# Nanobody designs against a bacterial restriction endonuclease subunit S

The starting design is a 120-residue nanobody that sits against loops, a short strand and a helix of a bacterial restriction endonuclease subunit S. All structures and outcomes here are computed predictions, untested by experiment.

Target sequence (possibly a single domain): MFGNPVSNNKGWNTLPIKDVAPESPSIEKQTGKVWILNLDMIESNTGKVVEKVFENDSNLLSVAPFDEGNVLYSKLRPYLNKVVIPDGKGYATTELVPLRPNQELLNLTFFSHLLRGDDFVTYANSISTGTKMPRMPLNDLRKFQCILPPIEKQNEFEEIAHQADKS

Starting nanobody: QVQLQESGGGLVQAGGSLRLSCAASGSGFTFLLMGWYRQAPGKQRELLASIDRSGNAQYADSVKDRFTISRDNAKNTVYLQINSLKPEDTAVYYCNSYARDSSGDLRSYWGQGTQVTVSS

Structure prediction before any mutation:
């Protein structure tokens, strides 16, 4: 449908992730019992959260807030392929980078699938640093030339992906 | 607030050349990617070429041997040199830019288009 998004063999316009999906955690304050998302609660390859944990906000250390406008990208061990569009608000481990697609230019579902796709996972793994705990370097993530197909095509993809999830 | 103004279109015989220009204006805006599209009657709009602020250009395969994109950042102007024109190049040519306002909001903007007509 969109070709290889790393090589851009279809010739789409591109802009860096830092411009079209910058890191932008939620600004909403949450109190009481809040959703805490760690990597072991995310299923590899599928974009699914398989466990939701709620904790009192007084226990929050080394976390970043997120909301439904984020795509949470795990920079840790890219081969595990953990990427989530949250269905609510919460706080996540700092290993989950809270990218915020500009939805006028970049559909959330399309972007999530791009990041979970084999081509991007292979790329991220190939440039990761560290032997036991390899990480996608944040500067390379920010500079990545993200393809920008017409928003209408991205929205058509979302419809297809949504129907597949219901089956 | 953002205005993209195309010029340089017109009627030309097959084998001829045209130079299209698009001047972008908007107080406080930064024009990141600038590009050219065309749309022939009954066809989908197609991306022809784009160029970033550093001068890195890309082209559709169908035109890369005949078309050349360039930009002048001081004038916020993008150019498309179109050579060896064929009747099938007849279309409305549109300027497009991804531009960021002073608040950091990034959006896509379009010009009104300029007609290119290639006679055999």
């Amino acid at each position: 449908m969109f070709g290889n998004p790393v090589s851009n063999n279809k010739g789409w316009n591109t802009l860096p992730i830092k411009d079209v999906a910058p890191e932008s955690p939620s600004i909403e304050k949450q109190t009481g019992k809040v959703w805490i998302l760690n990597l072991d609660m995310i299923e590899s390859n599928t974009g699914k959260v398989v466990e939701k944990v709620f904790e009192n906000d007084s226990n929050l250390l080394s976390v970043a807030p997120f909301d439904e406008g984020n795509v949470l990208y795990s920079k840790l061990r890219p081969y595990l392929n953990k990427v989530v569009i949250p269905d609510g608000k919460g706080y996540a481990t700092t290993e989950l980078v809270p990218l915020r697609p500009n939805q006028e230019l970049l559909n959330l579902t399309f972007f999530s699938h791009l990041l979970r796709g084999d081509d991007f996972v292979t790329y991220a793994n190939s440039i990761s640093t560290g032997t036991k705990m390899p990480r996608m370097p944040l500067n390379d993530l920010r500079k990545f030339q993200c393809i920008l197909p017409p928003i209408e095509k991205q929205n058509e993809f979302e419809e297809i992906a949504h129907q597949a999830d219901k089956s | 607030q953002v205005q993209l103004q195309e010029s340089g279109g017109g009627l030309v015989q097959a084998g001829g050349s045209l130079r299209l220009s698009c001047a972008a204006s908007g107080s406080g805006f930064t024009f990141l990617l600038m590009g050219w599209y065309r749309q022939a009657p009954g066809k989908q709009r197609e991306l022809l070429a784009s160029i970033d602020r550093s001068g890195n250009a890309q082209y559709a395969d169908s035109v890369k041997d005949r078309f050349t994109i360039s930009r002048d950042n001081a004038k916020n102007t993008v150019y498309l040199q179109i050579n060896s024109l064929k009747p099938e190049d007849t279309a409305v040519y549109y300027c497009n830019s991804y531009a960021r306002d002073s608040s950091g909001d990034l959006r896509s903007y379009w010009g009104q288009g300029t007609q290119v007509t290639v006679s055999s």

Numbering runs sequentially along each chain, not by an antibody scheme. Binder Leu33 and Leu47 rest against target Asn13, binder Tyr37 and Ser50 hydrogen-bond to it, and binder Gln58 reaches the neighbouring backbone. In CDR3, Tyr98 lies against target Leu15, Leu105 and Leu148, Arg100 pairs with target Asp19, and Leu106 contacts target Asp19, Asn102 and Leu105. Each design is made from the parent sequence, the best one so far.

1. Gln58Asn shortens a CDR2 side chain that hydrogen-bonds to the backbone of target Trp12. Per the model, the swap probably leaves recognition of the target intact. Asn58 meets target Gly11 and bonds to its backbone, so one bond seems to replace another. The parent sequence is unchanged.

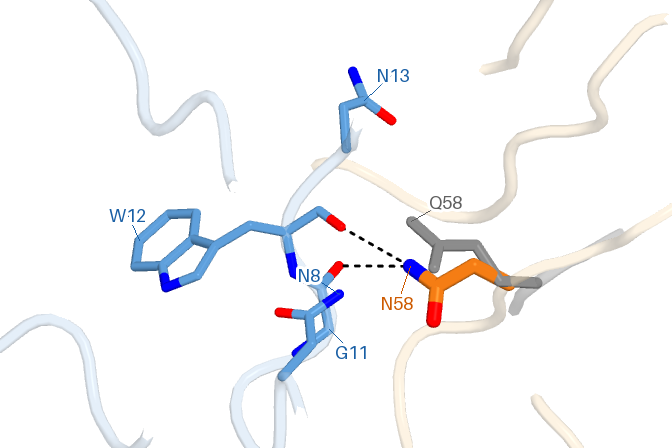
Gln58Asn near target Asn8, Gly11, Trp12 and Asn13, with the old side chain gray, the new one orange and target residues blue. The close-ups each come from a single predicted structure, whose polar contacts are dashed; the text goes by what most predictions agree on, which may be fewer bonds.

2. Ser108Arg replaces a CDR3 serine that grazes target Leu105. Taken on its own, the swap appears to favor predicted binding. Arg108 only brushes target Glu104, but the nanobody shifts: Leu32 meets target Leu15, Asp52 bonds to the backbone of target Thr14, and Asn56 meets target Gly11. Binder Tyr37 and Leu47 leave target Asn13, and Gln58 loses its bond to target Trp12. Charge attraction and the new seating may both contribute. This becomes the parent sequence.

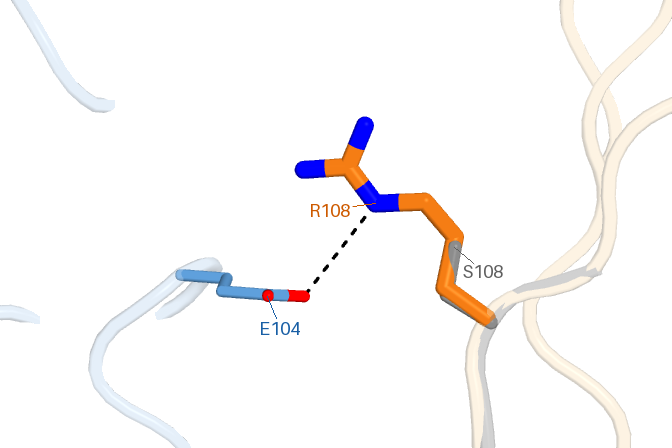
Ser108Arg near target Glu104, with the old binder overlaid on the new pose.

3. Asp52Leu removes a CDR2 carboxylate that lies against target Asn13 and bonds to the backbone of target Thr14. Where this swap is made, predicted affinity falls steeply. The nanobody cannot be placed reliably, plausibly because a leucine side chain cannot supply that hydrogen bond. Asp52 stays.

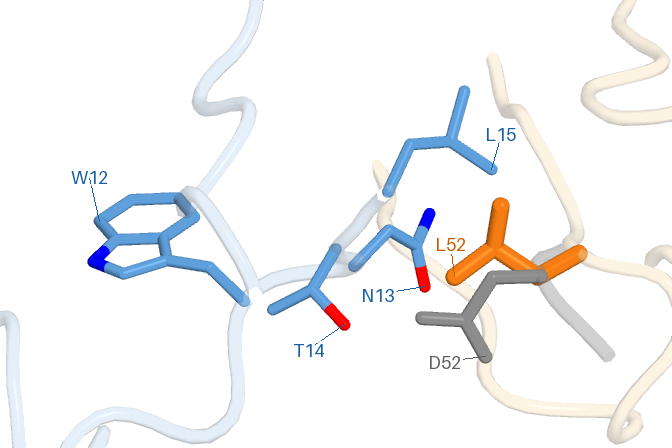
Asp52Leu near target Trp12, Asn13, Thr14 and Leu15.

4. Leu106Asn and Arg108Asn come together in CDR3. Leu106 lightly touches target Leu15, Asp19, Asn102 and Leu105, while Arg108 brushes target Glu104. For modelled binding, the pair is very harmful. No dependable pose emerges; the loss of nonpolar surface, positive charge or both could be responsible. Neither swap is kept.

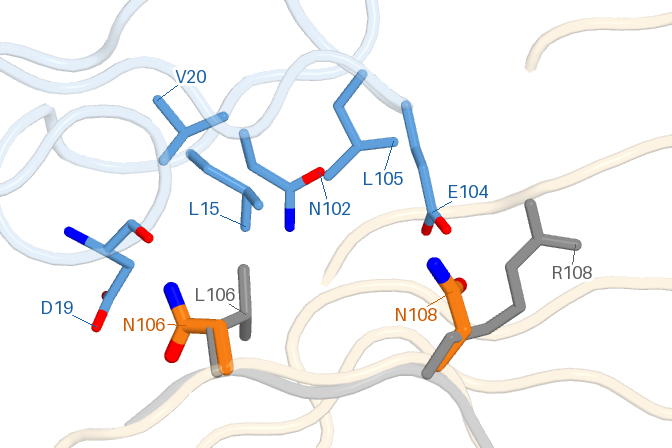
Leu106Asn and Arg108Asn overlaid on the earlier pose, near target Leu15, Asp19, Asn102, Glu104 and Leu105.

5. Gln58Arg replaces a glutamine that now rests on target Trp12 and Asn13 and bonds to the latter's backbone. Per the model, the swap probably impairs recognition. Arg58 stays against Trp12 but bonds to the backbone of target Lys10. Binder Asn56 loses its packing against target Gly11 and Trp12, while Leu106 gains a backbone bond to target Asn102. The new bonds apparently do not repay the looser hold around Asn13, and Gln58 stays.

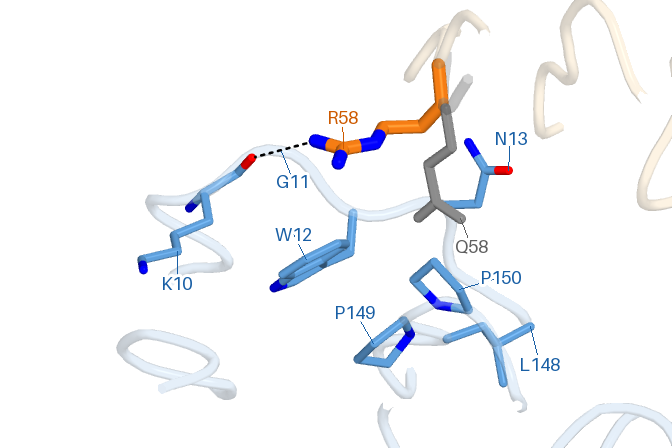
Gln58Arg near target Lys10, Gly11, Trp12, Asn13 and Leu148.

6. Leu32Ile and Leu106Gln alter two leucines: the first, in CDR1, lies on target Leu15 and Asp19, and the second skims these along with target Asn102 and Leu105. Taken together, the swaps appear to strongly disfavor predicted binding. Placement becomes uncertain, and the effects of altered branching at 32 and added polarity at 106 cannot be separated. Both leucines stay.

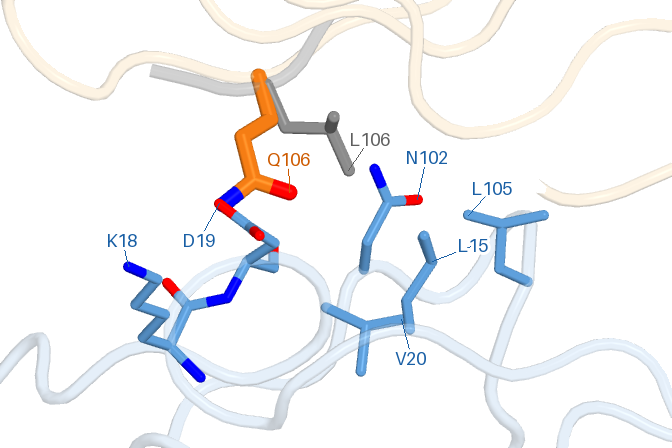
Leu106Gln overlaid on the earlier pose, near target Leu15, Asp19, Asn102 and Leu105.

7. Asn56Ser trims a CDR2 residue that sits against target Gly11 and Trp12 and bonds through its backbone to target Asn13. With this swap, computed affinity drops sharply. Ser56 keeps the backbone bond and adds a bond to the backbone of Gly11. Lost packing may matter, but the contacts do not explain so large a drop. Asn56 stays.

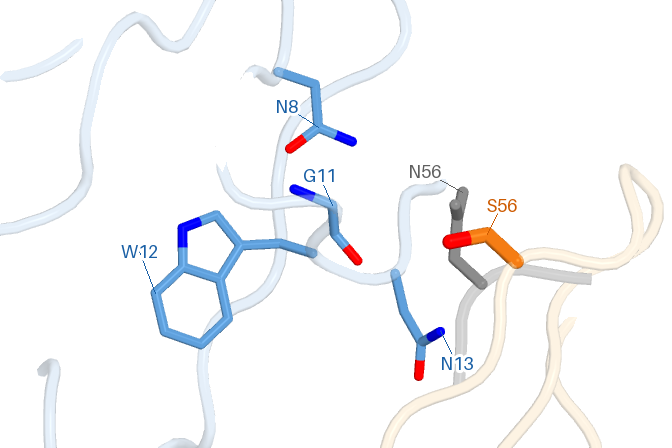
Asn56Ser near target Asn8, Gly11, Trp12 and Asn13.

8. Leu32Trp enlarges the side chain resting on target Leu15 and Asp19. For binding to the target, the swap is predicted to be very harmful. No reliable pose is found, perhaps because the indole ring is too bulky for the space leucine fills. Leu32 stays.

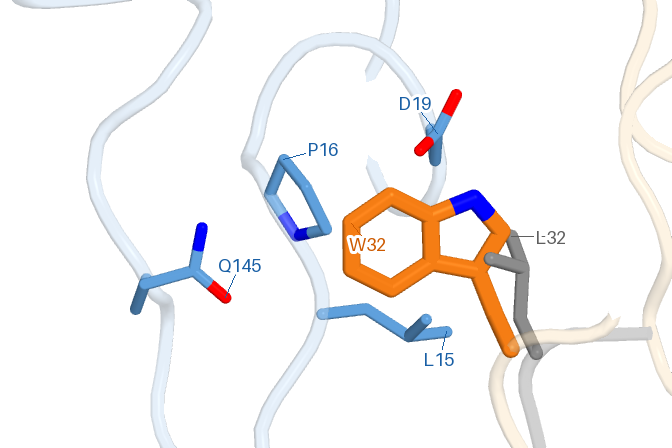
Leu32Trp near target Leu15, Pro16, Asp19 and Gln145.

9. Asp52Glu lengthens the acid that contacts target Asn13 and the backbone of target Thr14. Per the model, it probably impairs recognition severely. The nanobody has no clear placement. Since both glutamate and leucine fare badly, the position likely needs a hydrogen-bond acceptor with aspartate's short reach. The swap is dropped.

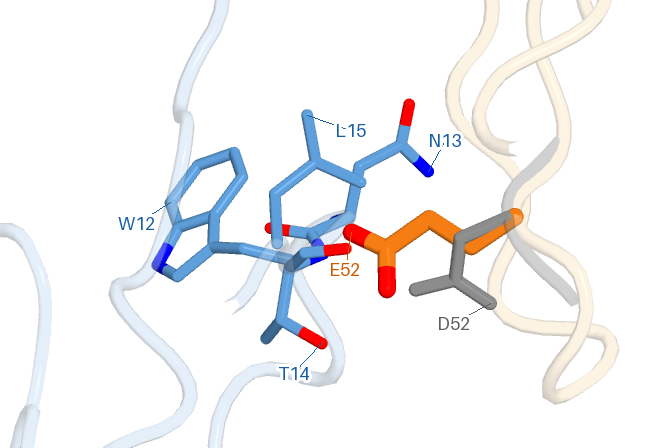
Asp52Glu overlaid on the earlier pose, near target Trp12, Asn13, Thr14 and Leu15.

10. Thr30Asp changes a CDR1 residue with no steady target contact, and Tyr98Phe changes one that now bonds to target Glu104 and lies on target Leu105. Taken together, the swaps appear to favor modelled binding. Asp30 also lacks steady contact, while Phe98 rests on both Glu104 and Leu105. Binder Leu106 gains a backbone bond to target Asn102, and Asn56 loses its packing against target Gly11 and Trp12. The tyrosine hydroxyl seems dispensable, though neither swap can be credited alone. Both enter the parent sequence.

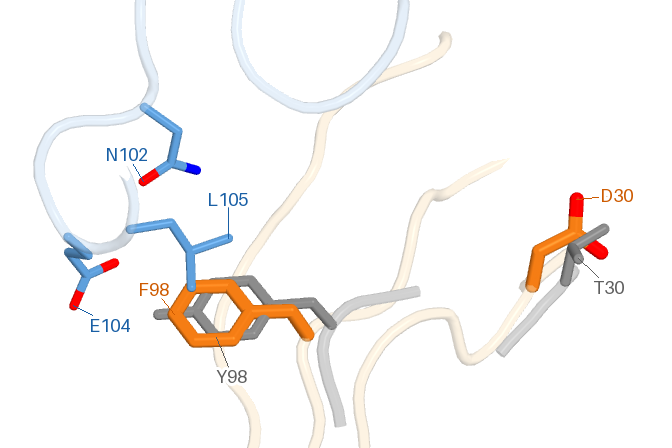
Tyr98Phe and Thr30Asp, with target Asn102, Glu104 and Leu105.

11. Arg100Leu removes a CDR3 charge that forms a salt bridge with target Asp19 but also lies near the positive target Lys18. Where this swap is made, predicted affinity is about preserved. Leu100 only grazes Asp19, so relief from repulsion may offset the lost bridge. The parent sequence keeps Arg100.

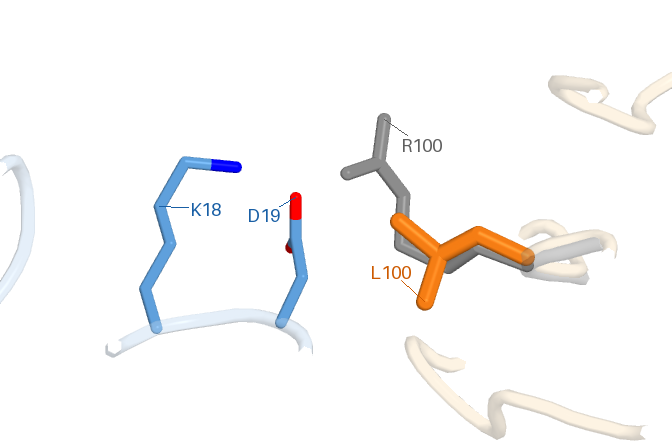
Arg100Leu near target Lys18 and Asp19.

12. Asn56Leu and Phe98Met replace, respectively, a residue whose backbone bonds to target Asn13 and a ring lying on target Glu104 and Leu105. For computed binding, the pair is very harmful. The pose becomes uncertain. A nonpolar side chain beside the target loop, or a flexible one in place of a flat ring, could be the cause. Neither is kept.

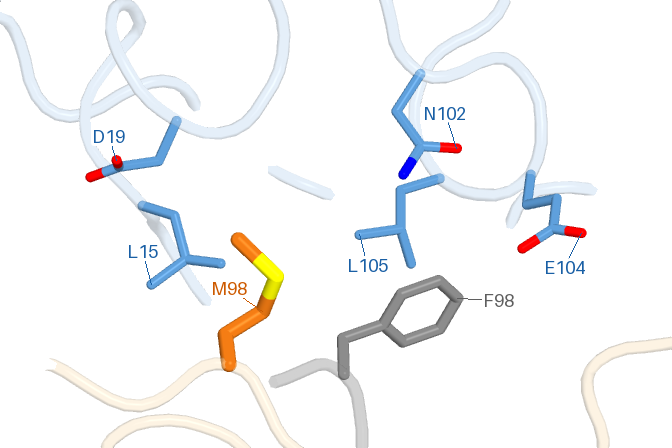
Phe98Met near target Leu15, Asp19, Asn102, Glu104 and Leu105.

13. Arg108Asn removes an arginine that by now forms a salt bridge with target Glu104. Per the model, the swap probably impairs recognition greatly. Asn108 just reaches target Leu105, and the nanobody shifts. Binder Tyr37 and Leu47 return to target Asn13, joined by Phe98. Leu32 leaves target Leu15, Leu33 leaves target Leu105, and Ser50 loses its backbone bond to Asn13. This partly resembles the start, suggesting that arginine sets the seating. Arg108 stays.

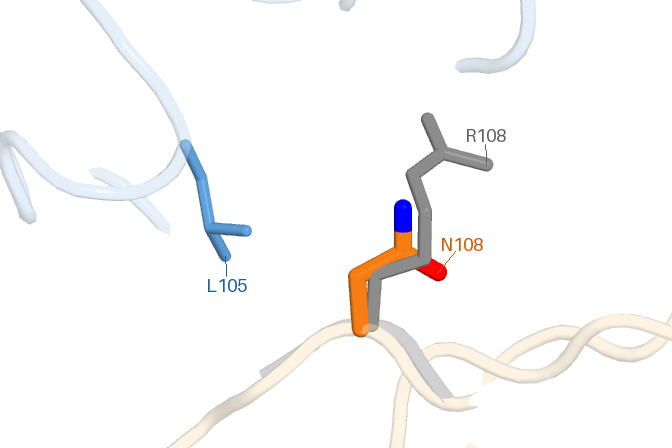
Arg108Asn near target Leu105, with the old binder overlaid on the new pose.

14. Leu33Tyr enlarges a CDR1 residue touching target Asn13, Leu15 and Leu105, while Phe98Tyr restores the hydroxyl to the ring on target Glu104 and Leu105. Together, the swaps appear to strongly disfavor predicted binding. No trustworthy pose results. Earlier parent sequences accommodate Tyr98, so crowding at 33 is the likelier cause, though it is not isolated. Both swaps are dropped.

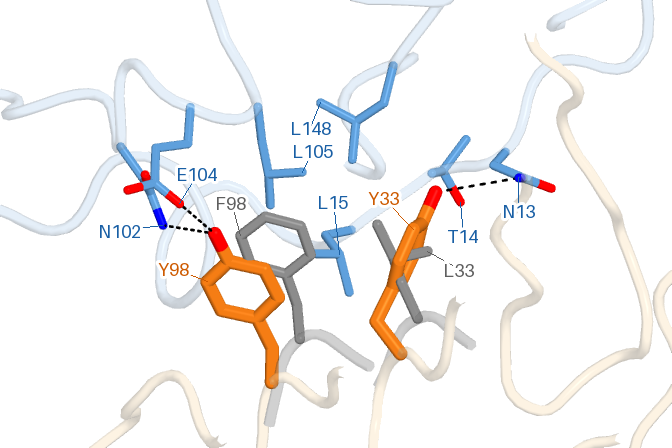
Leu33Tyr and Phe98Tyr near target Asn13, Leu15, Glu104 and Leu105.

15. Gln58Lys and Phe98Lys introduce two positive charges. Gln58 now bonds to the backbones of target Asn13 and Leu148, and Phe98 covers target Glu104 and Leu105. Where both swaps are made, modelled affinity plunges. Placement is unreliable; lysine may match neither glutamine's bonding geometry nor the ring's nonpolar face, despite the acid nearby. Neither is kept.

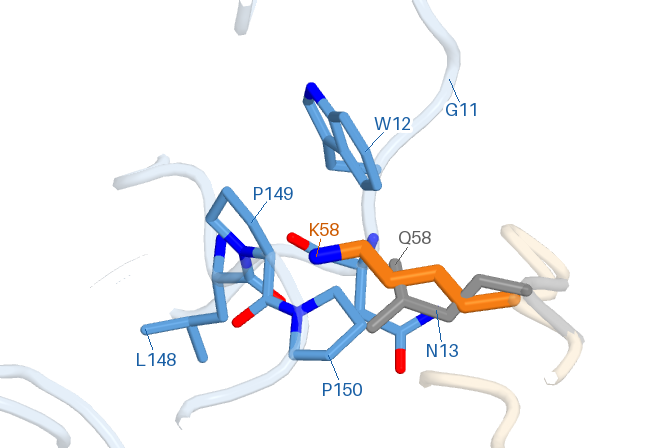
Gln58Lys overlaid on the earlier pose, near target Trp12, Asn13 and Leu148.

16. Leu33Ala cuts back the side chain spanning target Asn13, Leu15 and Leu105. For predicted binding, the swap is very harmful. The nanobody adopts a different pose, with Ala33 in faint contact with target Thr14 and Leu15. Alanine is probably too small to bridge the two target segments. Leu33 stays.

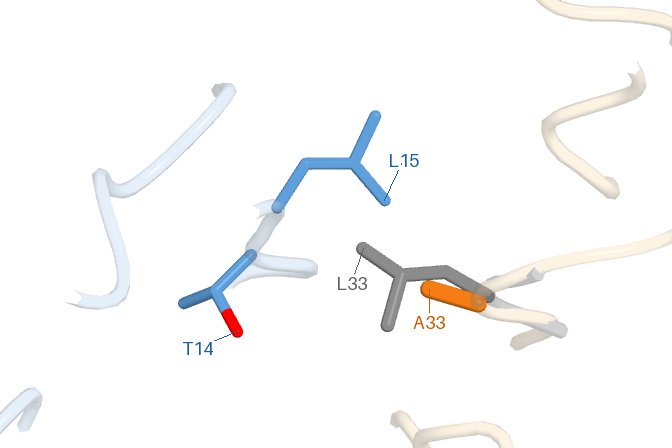
Leu33Ala near target Thr14 and Leu15, with the old binder overlaid on the new pose.

The best overall is design 10, which carries Thr30Asp, Tyr98Phe and Ser108Arg. It is predicted to bind far better than the start, with a confidently modelled interface.

Final nanobody: QVQLQESGGGLVQAGGSLRLSCAASGSGFDFLLMGWYRQAPGKQRELLASIDRSGNAQYADSVKDRFTISRDNAKNTVYLQINSLKPEDTAVYYCNSFARDSSGDLRRYWGQGTQVTVSS

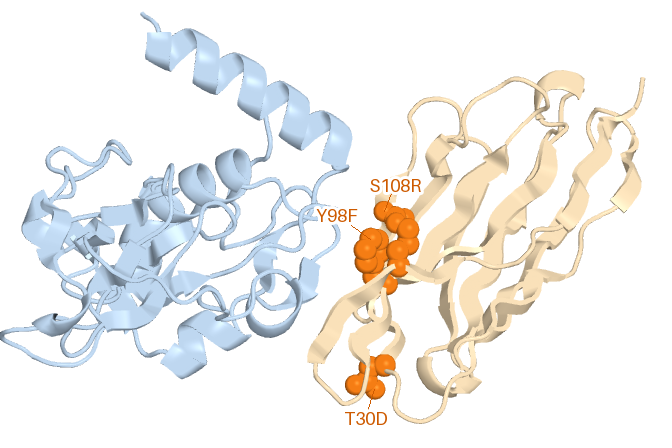
The final complex, with the target pale blue, the binder pale orange and side chains that differ from the start as orange spheres.

The predictions favor a binder that holds the target's Asn13 segment with hydrogen bonds and covers its Leu15 and Leu105 with nonpolar side chains. In CDR2, that means Ser50, Asp52, Asn56 and Gln58, with a short acid at 52 and either amide at 58. In CDR1, leucines at 32 and 33 appear to supply a suitable volume. In CDR3, the predictions favor an aromatic ring at 98 and arginine at 108, facing target Glu104. Binder Leu106 is worth keeping, although it is only changed in paired swaps. Position 100 accepts arginine or leucine, and the role of Asp30 is unresolved.

On the binder, the predictions argue against a longer or nonpolar residue at 52, serine at 56, arginine at 58, tryptophan at 32, alanine at 33 and loss of the charge at 108. With less certainty, because the swaps are paired, they also disfavor tyrosine at 33, nonaromatic residues at 98 and polar residues at 106.